Designing an antibody Fv against transcription factor Pcc1

The binder covers a largely helical face of Pcc1, where exposed hydrophobic side chains lie among charged ones, and reaches onto neighbouring loops, a strand and the C-terminus. All structures and binding effects here are model predictions, not experimental findings.

Target: MKLSLDIPVAEIRNLNQIIDLEMKDVVGRSRMDISNDEENYHINIESPDMASFKAAVSSITRWLIIIKRIEEVN

Starting design: VH: QVQLQQSGAELVRPGTSVKMSCKAAGYTNSVISLGWIKQRPGHGLEWIGDIDVRRGKANYNEKFKVKATLTADTSSVTAYMQLSSLTSEDSAIYYCTRYLGFGHDYWGQGTLVTVSA VL: DIVMTQSPSSLAMSVGQKVTLSCKSSQSLEIPDFDLHLLAWYQQKPGQSPKMLVYFASRRASGVPDRFIGSGSGTDFTLTISSVQAEDLADYFCQQVLKKPHTFGAGTKLELK

A model of the two together, with the target as the first chain:
Amino acid sequence: MKLSLDIPVAEIRNLNQIIDLEMKDVVGRSRMDISNDEENYHINIESPDMASFKAAVSSITRWLIIIKRIEEVN
Amino acid sequence: QVQLQQSGAELVRPGTSVKMSCKAAGYTNSVISLGWIKQRPGHGLEWIGDIDVRRGKANYNEKFKVKATLTADTSSVTAYMQLSSLTSEDSAIYYCTRYLGFGHDYWGQGTLVTVSA
Amino acid sequence: DIVMTQSPSSLAMSVGQKVTLSCKSSQSLEIPDFDLHLLAWYQQKPGQSPKMLVYFASRRASGVPDRFIGSGSGTDFTLTISSVQAEDLADYFCQQVLKKPHTFGAGTKLELK
């Protein structure tokens, strides 16, 4: 199972740094990579099965919501 | 890893201005937020503000909004802070930091400002 | 402004002892709808810049030894050093980043006997 996400850097600050701290290179049996250029964060998820895929996608989605909430209260 | 290289110490007179810099060395793009923290002996640490280098958007502690002006240059990935109308209360070490929204994970070496008559 | 109160102001300990540092905020630091607190701990060794030890009250920053343990919730937070080492001689600061202005505690100076 593979997923690629591009998120504009204008939408979220510091996403790759937060993901590196909280989700590192290993998310259960899934692999997650994040990088950025001047315009976008690039998130890539590779999972061996559907259960691992759902867990990884749910985790990144939760962190996106948390980061947006932090930006609202800061 | 990111290194924050700050400009050298400043010895300045009251009523003048000073502008200091912080370069994010090792960064290949402008997607970074840089913060500024004041430390006076006996007065602890004070948050001045932070700046989104790519957007040029600054957030300020209201206490410092008149005293400090934050700017940035995207091409060199460098933040600047200008302090105006200097008094002896502005004598401090000023740290540049990488700001993540939940903390400051990298700190520059600091810029010492001494305001002396 | 959210006031951050640290205690004790200074503390002297022997190598190997357990140290607990207190940080209290005048308002809850909880992010609404999440069990996360916008509280960080920093270490500043003599003559050096501060270094982040803990973020989200309990998460260790990269490269920070396991002996540094952040805990707490709401308004009451602690930093525990489970077995103090000689290199832990430093000032320790807490900071809230929930509401502007982001404020620091006055610090705790850790000295070795």

H: and L: mark the binder's heavy and light chains, each numbered sequentially; unprefixed residues belong to the target. Each round makes several replacements in the parent sequence, the best design so far, so explanations are inferences.

Round 1. H:N29K replaces a hydrogen-bond partner of Asn36, L:F34W a ring against Ile65, Ile66 and Arg69, and L:S62M a residue grazing Leu21. The modelled interface deteriorates. Tryptophan keeps the same neighbours and methionine remains peripheral. Lysine only rests against Asn36, and H:Ser30 loses its bonds to Glu38, suggesting a loosened heavy-chain loop.

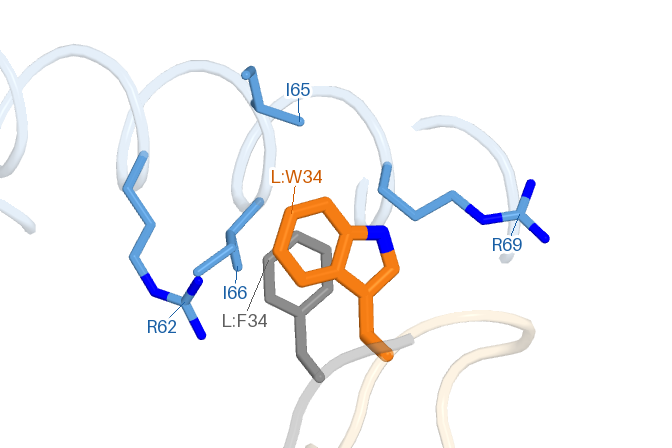
L:F34W beside Ile65, Ile66 and Arg69, with the old side chain gray, the new one orange and target residues blue. In every panel, a dashed line is a polar contact in that particular model; the discussion ignores those that don't recur across predictions.

Round 2. H:S33A alters a residue skimming Arg13 and Asn14, H:L100Y one against Asn14 and Gln17, and L:Y55L a framework tyrosine touching Leu21 and hydrogen-bonding to Glu22. The combination is predicted to weaken binding. H:Tyr100 keeps both neighbours, but alanine makes no steady contact. L:Leu55, lacking a hydroxyl, loses Glu22, a plausible cost.

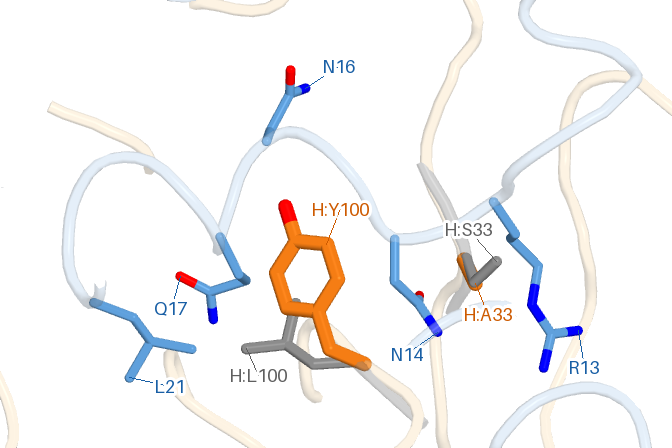
H:L100Y and H:S33A near Arg13, Asn14 and Gln17.

Round 3. H:S30Q changes a serine bonded to Glu38, H:Y99F a tyrosine bonded to Asn74 and, through its backbone, Asn14, and L:L98F a leucine against Val73. Predicted binding is essentially unchanged, and the parent sequence stays. Glutamine and L:Phe98 make only glancing contact, while H:Phe99 keeps just the backbone bond. The lost contacts appear dispensable here.

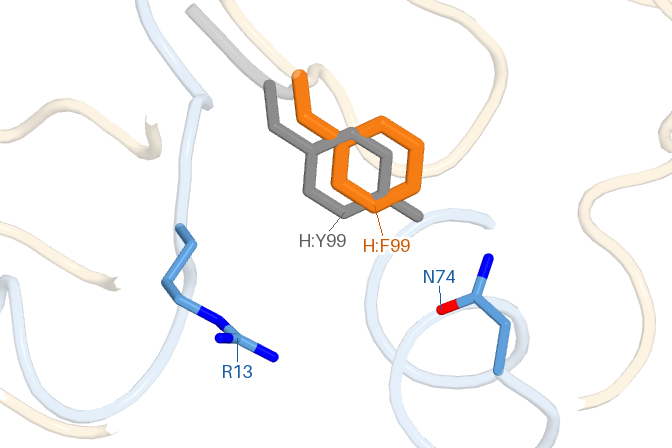
H:Y99F with Arg13 and Asn74.

Round 4. L:I31R replaces an isoleucine against Arg69 and Ile70, L:Y55G the tyrosine at Leu21 and Glu22, and L:K100Y a lysine against Asn74. The modelled interface deteriorates sharply. All three new residues scarcely reach the target. Glycine removes a whole ring, and arginine is probably a poor fit beside positive Arg69 and hydrophobic Ile70.

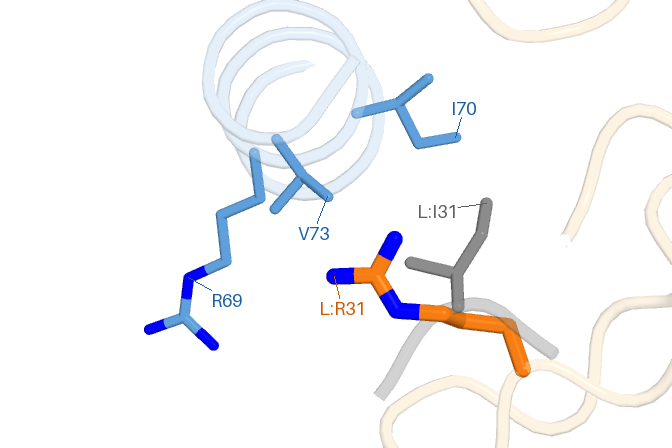
L:I31R near Arg69, Ile70 and Val73.

Round 5. H:Y27S and H:Y99S shrink tyrosines bonded to Gln17 and to Asn14 and Asn74, respectively; L:H102Y enlarges a residue grazing Asn74. This design is inferior by the score. L:Tyr102 gains a hydrogen bond to Asn74, but the serines lose the tyrosines' bonds, and those to Asn36 and Glu38 also disappear. The losses likely outweigh the gain.

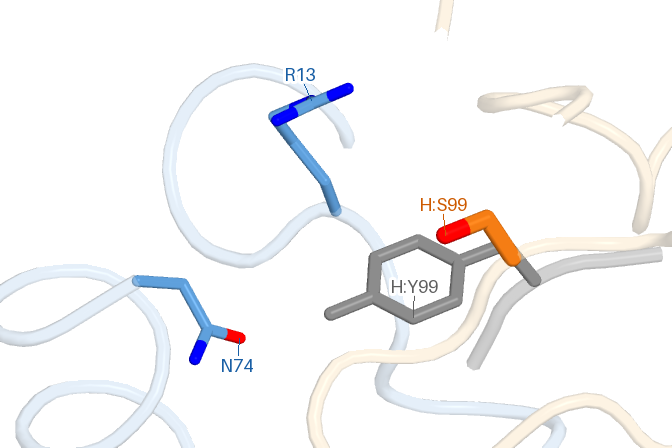
H:Y99S with Arg13 and Asn74.

Round 6. H:D52S changes a residue brushing Arg13, H:F102Y a ring against Ile18 and Leu21, and L:L36K a leucine on Ile66. Together they are predicted to impair binding. Serine loses contact, while tyrosine preserves the packing. Lysine trades Ile66 for Trp63 and approaches Arg62, where charge repulsion may be the problem.

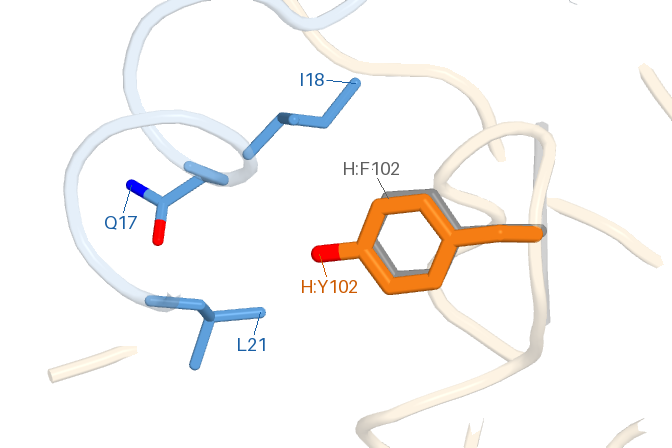
H:F102Y beside Ile18 and Leu21.

Round 7. H:R98D and H:L100W replace residues against Gln17, the latter also touching Asn14, while L:I31T alters the contact with Arg69 and Ile70. Predicted binding weakens. Tryptophan retains its neighbours, but aspartate and threonine make no steady contact. Lost packing probably contributes, as may the vanished bond between H:Tyr27 and Gln17.

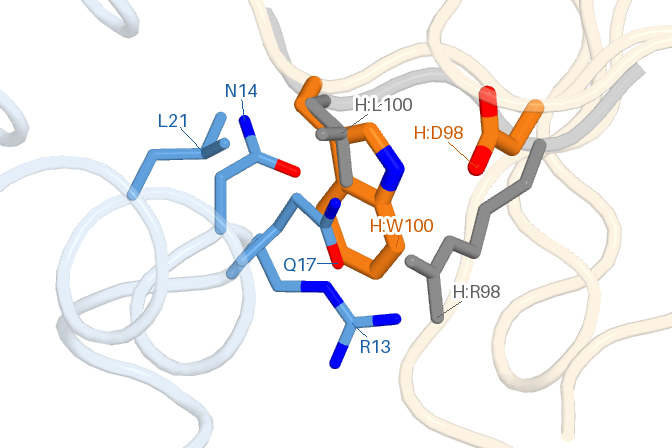
H:L100W and H:R98D near Asn14 and Gln17.

Round 8. H:S30P replaces the serine bonded to Glu38, H:G101N a glycine barely reaching Asn14, Ile70 and Asn74, and L:K100R the lysine against Asn74. The modelled interface improves, and all three enter the parent sequence. Asparagine hydrogen-bonds to Asn14 and packs against Ile18 and Ile70, plausibly filling space that glycine left empty. Proline rests on Glu38. L:Arg100, despite approaching positive Arg13, bonds through its backbone to Asn74, which also gains a bond from L:His102. No single replacement can take the credit.

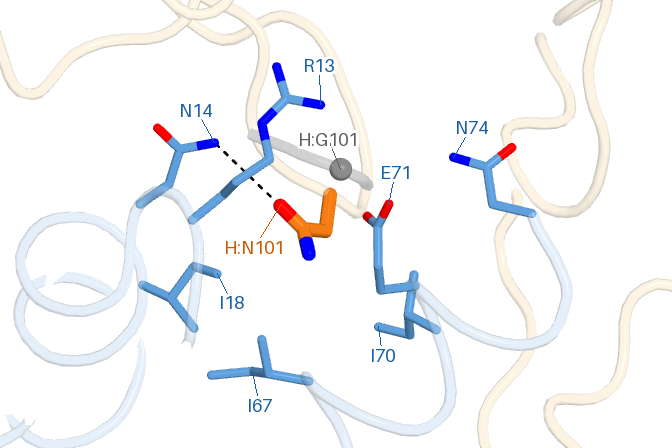
H:G101N among Asn14, Ile18, Ile70 and Glu71.

Round 9. H:R98K changes the arginine against Gln17, H:Y99R the tyrosine engaging Arg13, Asn14 and Asn74, and L:L36V the leucine on Ile66. The result is inferior by the score. The binder shifts position; valine keeps Ile66, but lysine disengages and H:Arg99 loses the backbone bond to Asn14. A positive charge may sit badly near Arg13.

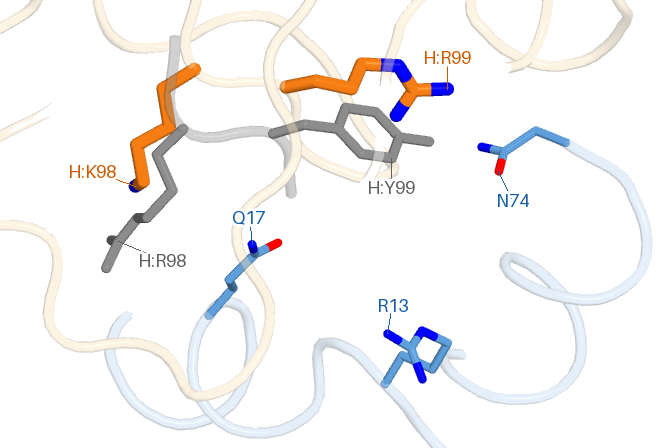
H:Y99R and H:R98K near Arg13, Gln17 and Asn74.

Round 10. H:N29R replaces the asparagine bonded to Asn36, H:Y99F that same tyrosine, and H:L100A the leucine against Asn14 and Gln17. The modelled interface deteriorates. Arginine leaves Asn36 for Asn16 and a salt bridge with Asp20. Both other positions lose Asn14, while H:Ser33 and H:Asp50 lose their bonds to Arg13. Since H:Y99F is tolerated in round 3, the accompanying changes look more suspect.

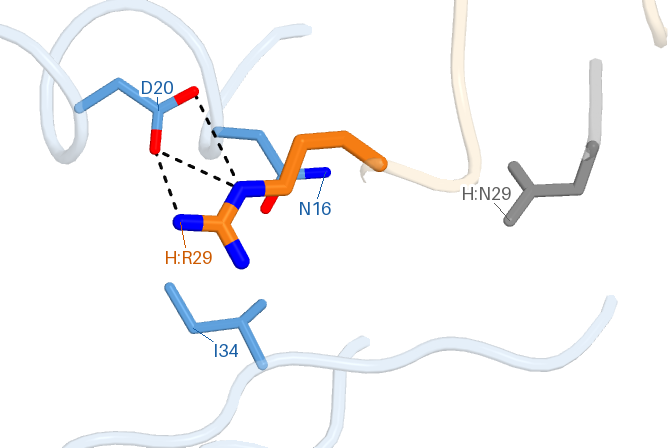
H:N29R near Asn16 and Asp20, with the old binder laid onto the new pose.

Round 11. H:P30S restores serine beside Glu38, H:V31M lengthens a valine against Val9, Asn36 and Tyr41, and H:D52G removes a side chain grazing Arg13. The score is level, so none is kept. Serine makes no steady contact and glycine stays marginal. Methionine preserves the packing and has a backbone bond to Gln17, suggesting room for a longer hydrophobic side chain.

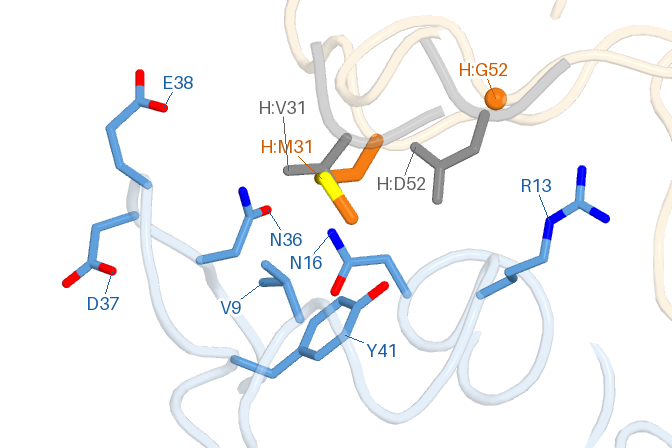
H:V31M and H:D52G near Val9, Arg13, Asn36 and Tyr41.

Round 12. H:D52F replaces the aspartate grazing Arg13, and L:I31L the isoleucine against Arg69 and Ile70. H:R54V removes an arginine that touches Val9, bonds to the Glu38 backbone and forms a salt bridge with Glu39. The set is predicted to strengthen binding and is carried forward. Phenylalanine packs against Val9 and Arg13, valine touches Glu38, and leucine keeps both neighbours. An aromatic face suits valine and arginine alike, perhaps repaying the lost polar bonds.

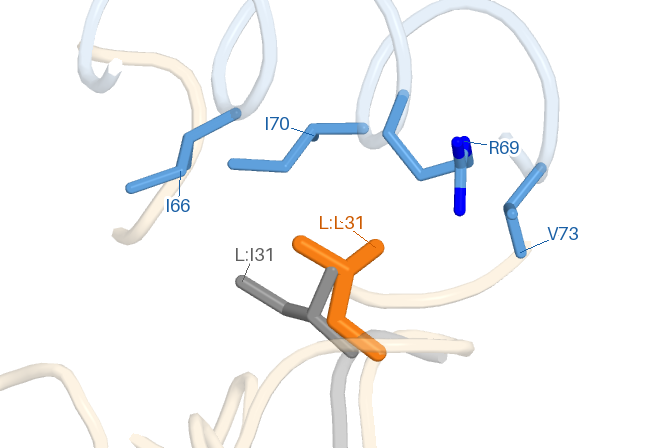
L:I31L beside Arg69 and Ile70.

Round 13. H:S33T alters a serine now bonded to Arg13 and Asn14, H:Y99D the tyrosine bonded to Asn14 and Asn74, and H:F102I the ring on Ile18 and Leu21. Predicted binding holds steady, and the parent sequence remains. Threonine and aspartate keep bonds only to Asn14, isoleucine keeps only Ile18, and H:Asn101 loses Asn14, Ile18 and Ile70. The contacts do not explain why this costs so little.

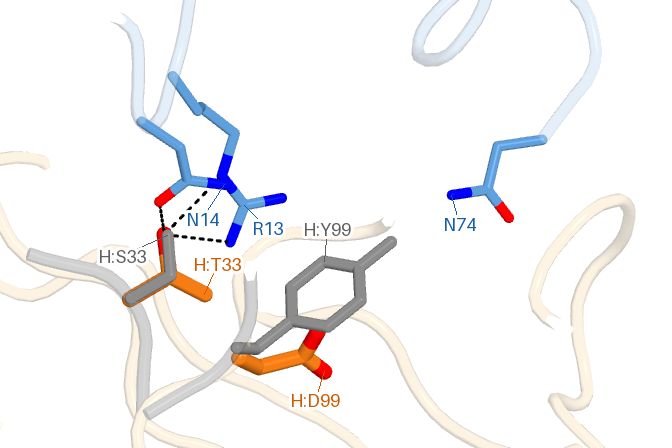
H:S33T and H:Y99D near Arg13, Asn14 and Asn74.

Round 14. H:I32T changes a residue skimming Asn14 and Gln17, L:F34L the ring on Ile65, Ile66 and Arg69, and L:H102L the histidine bonded to Asn74. These replacements are predicted to impair binding. Threonine gains a bond to Gln17, but L:Leu34 misses Ile65 and L:Leu102 has no polar side chain for Asn74. Either loss could matter.

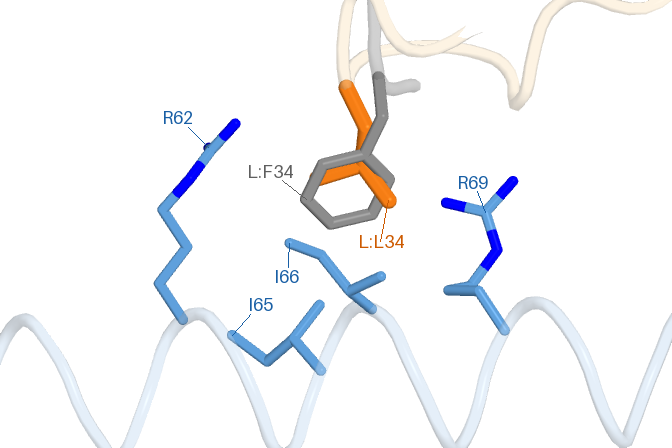
L:F34L beside Ile65, Ile66 and Arg69.

Round 15. H:S33T revisits the serine at Arg13 and Asn14, H:F52D replaces the ring on Val9 and Arg13, and H:V54H the valine against Glu38. The modelled interface deteriorates. Threonine bonds to both partners and histidine adds a bond to the Glu38 backbone, but aspartate makes no steady contact. With H:S33T tolerated in round 13, losing the ring is the likeliest cause.

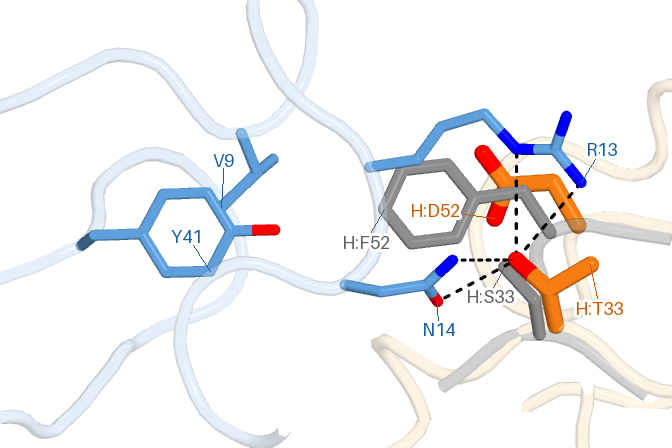
H:S33T and H:F52D near Val9, Arg13 and Asn14.

Round 16. H:N29L replaces the partner of Asn36, L:F34M the ring on Ile65, Ile66 and Arg69, and L:L38Y a leucine against Ile70. The design is far inferior by the score. Leucine moves to Asp37 and methionine misses Ile65. Tyrosine still touches Ile70 but may crowd its neighbours, since L:Leu31 loses Ile70 and H:Asn101 loses Asn14 and Ile18.

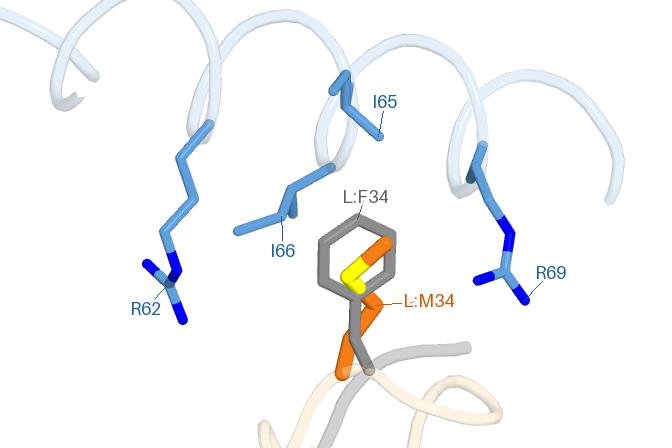
L:F34M beside Ile65, Ile66 and Arg69.

Round 17. H:V31T changes the valine against Val9, Asn36 and Tyr41, H:L100Q the leucine against Asn14 and Gln17, and L:L38V the leucine on Ile70. Predicted binding weakens greatly. Threonine gains a bond to Asn36 but loses Tyr41, glutamine loses Asn14, and valine falls short of the target. Reduced packing at all three sites is the probable reason.

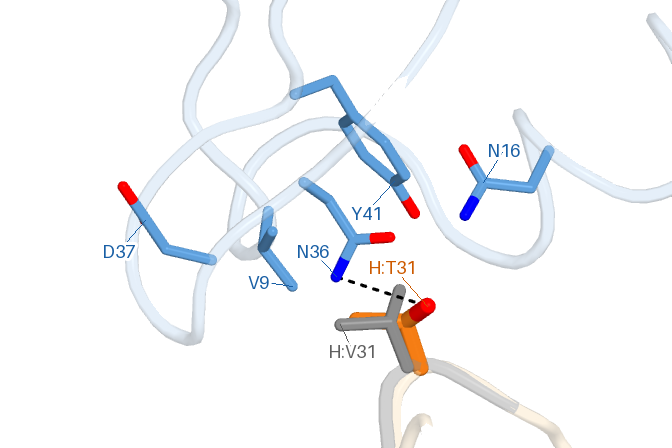
H:V31T near Val9, Asn36 and Tyr41.

The best design comes from round 12 and carries H:S30P, H:D52F, H:R54V, H:G101N, L:I31L and L:K100R. It is far superior to the start by the score, with a confidently predicted interface.

Final design: VH: QVQLQQSGAELVRPGTSVKMSCKAAGYTNPVISLGWIKQRPGHGLEWIGDIFVVRGKANYNEKFKVKATLTADTSSVTAYMQLSSLTSEDSAIYYCTRYLNFGHDYWGQGTLVTVSA VL: DIVMTQSPSSLAMSVGQKVTLSCKSSQSLELPDFDLHLLAWYQQKPGQSPKMLVYFASRRASGVPDRFIGSGSGTDFTLTISSVQAEDLADYFCQQVLKRPHTFGAGTKLELK

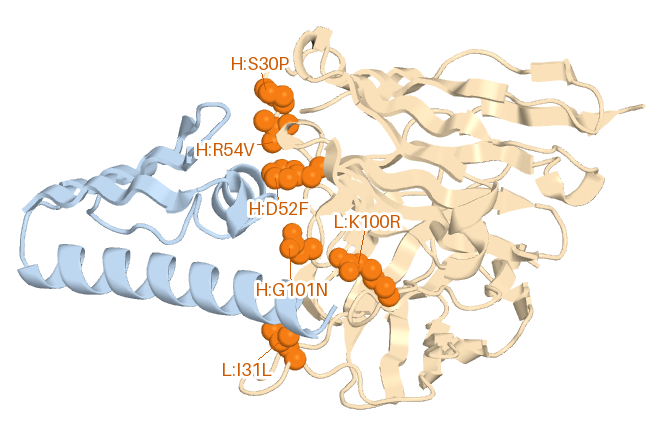
The final complex, with the target pale blue, the binder pale orange and side chains that differ from the start as orange spheres.

Along the target's Ile65, Ile66, Arg69 and Ile70, the predictions favor hydrophobic light-chain residues: leucine or isoleucine at L:31, phenylalanine at L:34, and leucine at L:36 and L:38. L:Asp33 pairs with Arg69, while L:Tyr55 covers Leu21 and bonds to Glu22.

Around Val9, Arg13 and Tyr41, they favor an aromatic ring at H:52 and valine or methionine at H:31. Nearby, they favor asparagine at H:29 for Asn36, leucine at H:100 against Asn14 and Gln17, and asparagine at H:101 between Asn14, Ile18 and Ile70. H:99 accepts several side chains in designs that retain its backbone bond to Asn14.

With the caveat that no replacement is tested alone, the predictions favor avoiding positive charge at L:31, L:36 and H:99, avoiding smaller side chains at L:55, and not trading hydrophobic packing for an extra polar bond.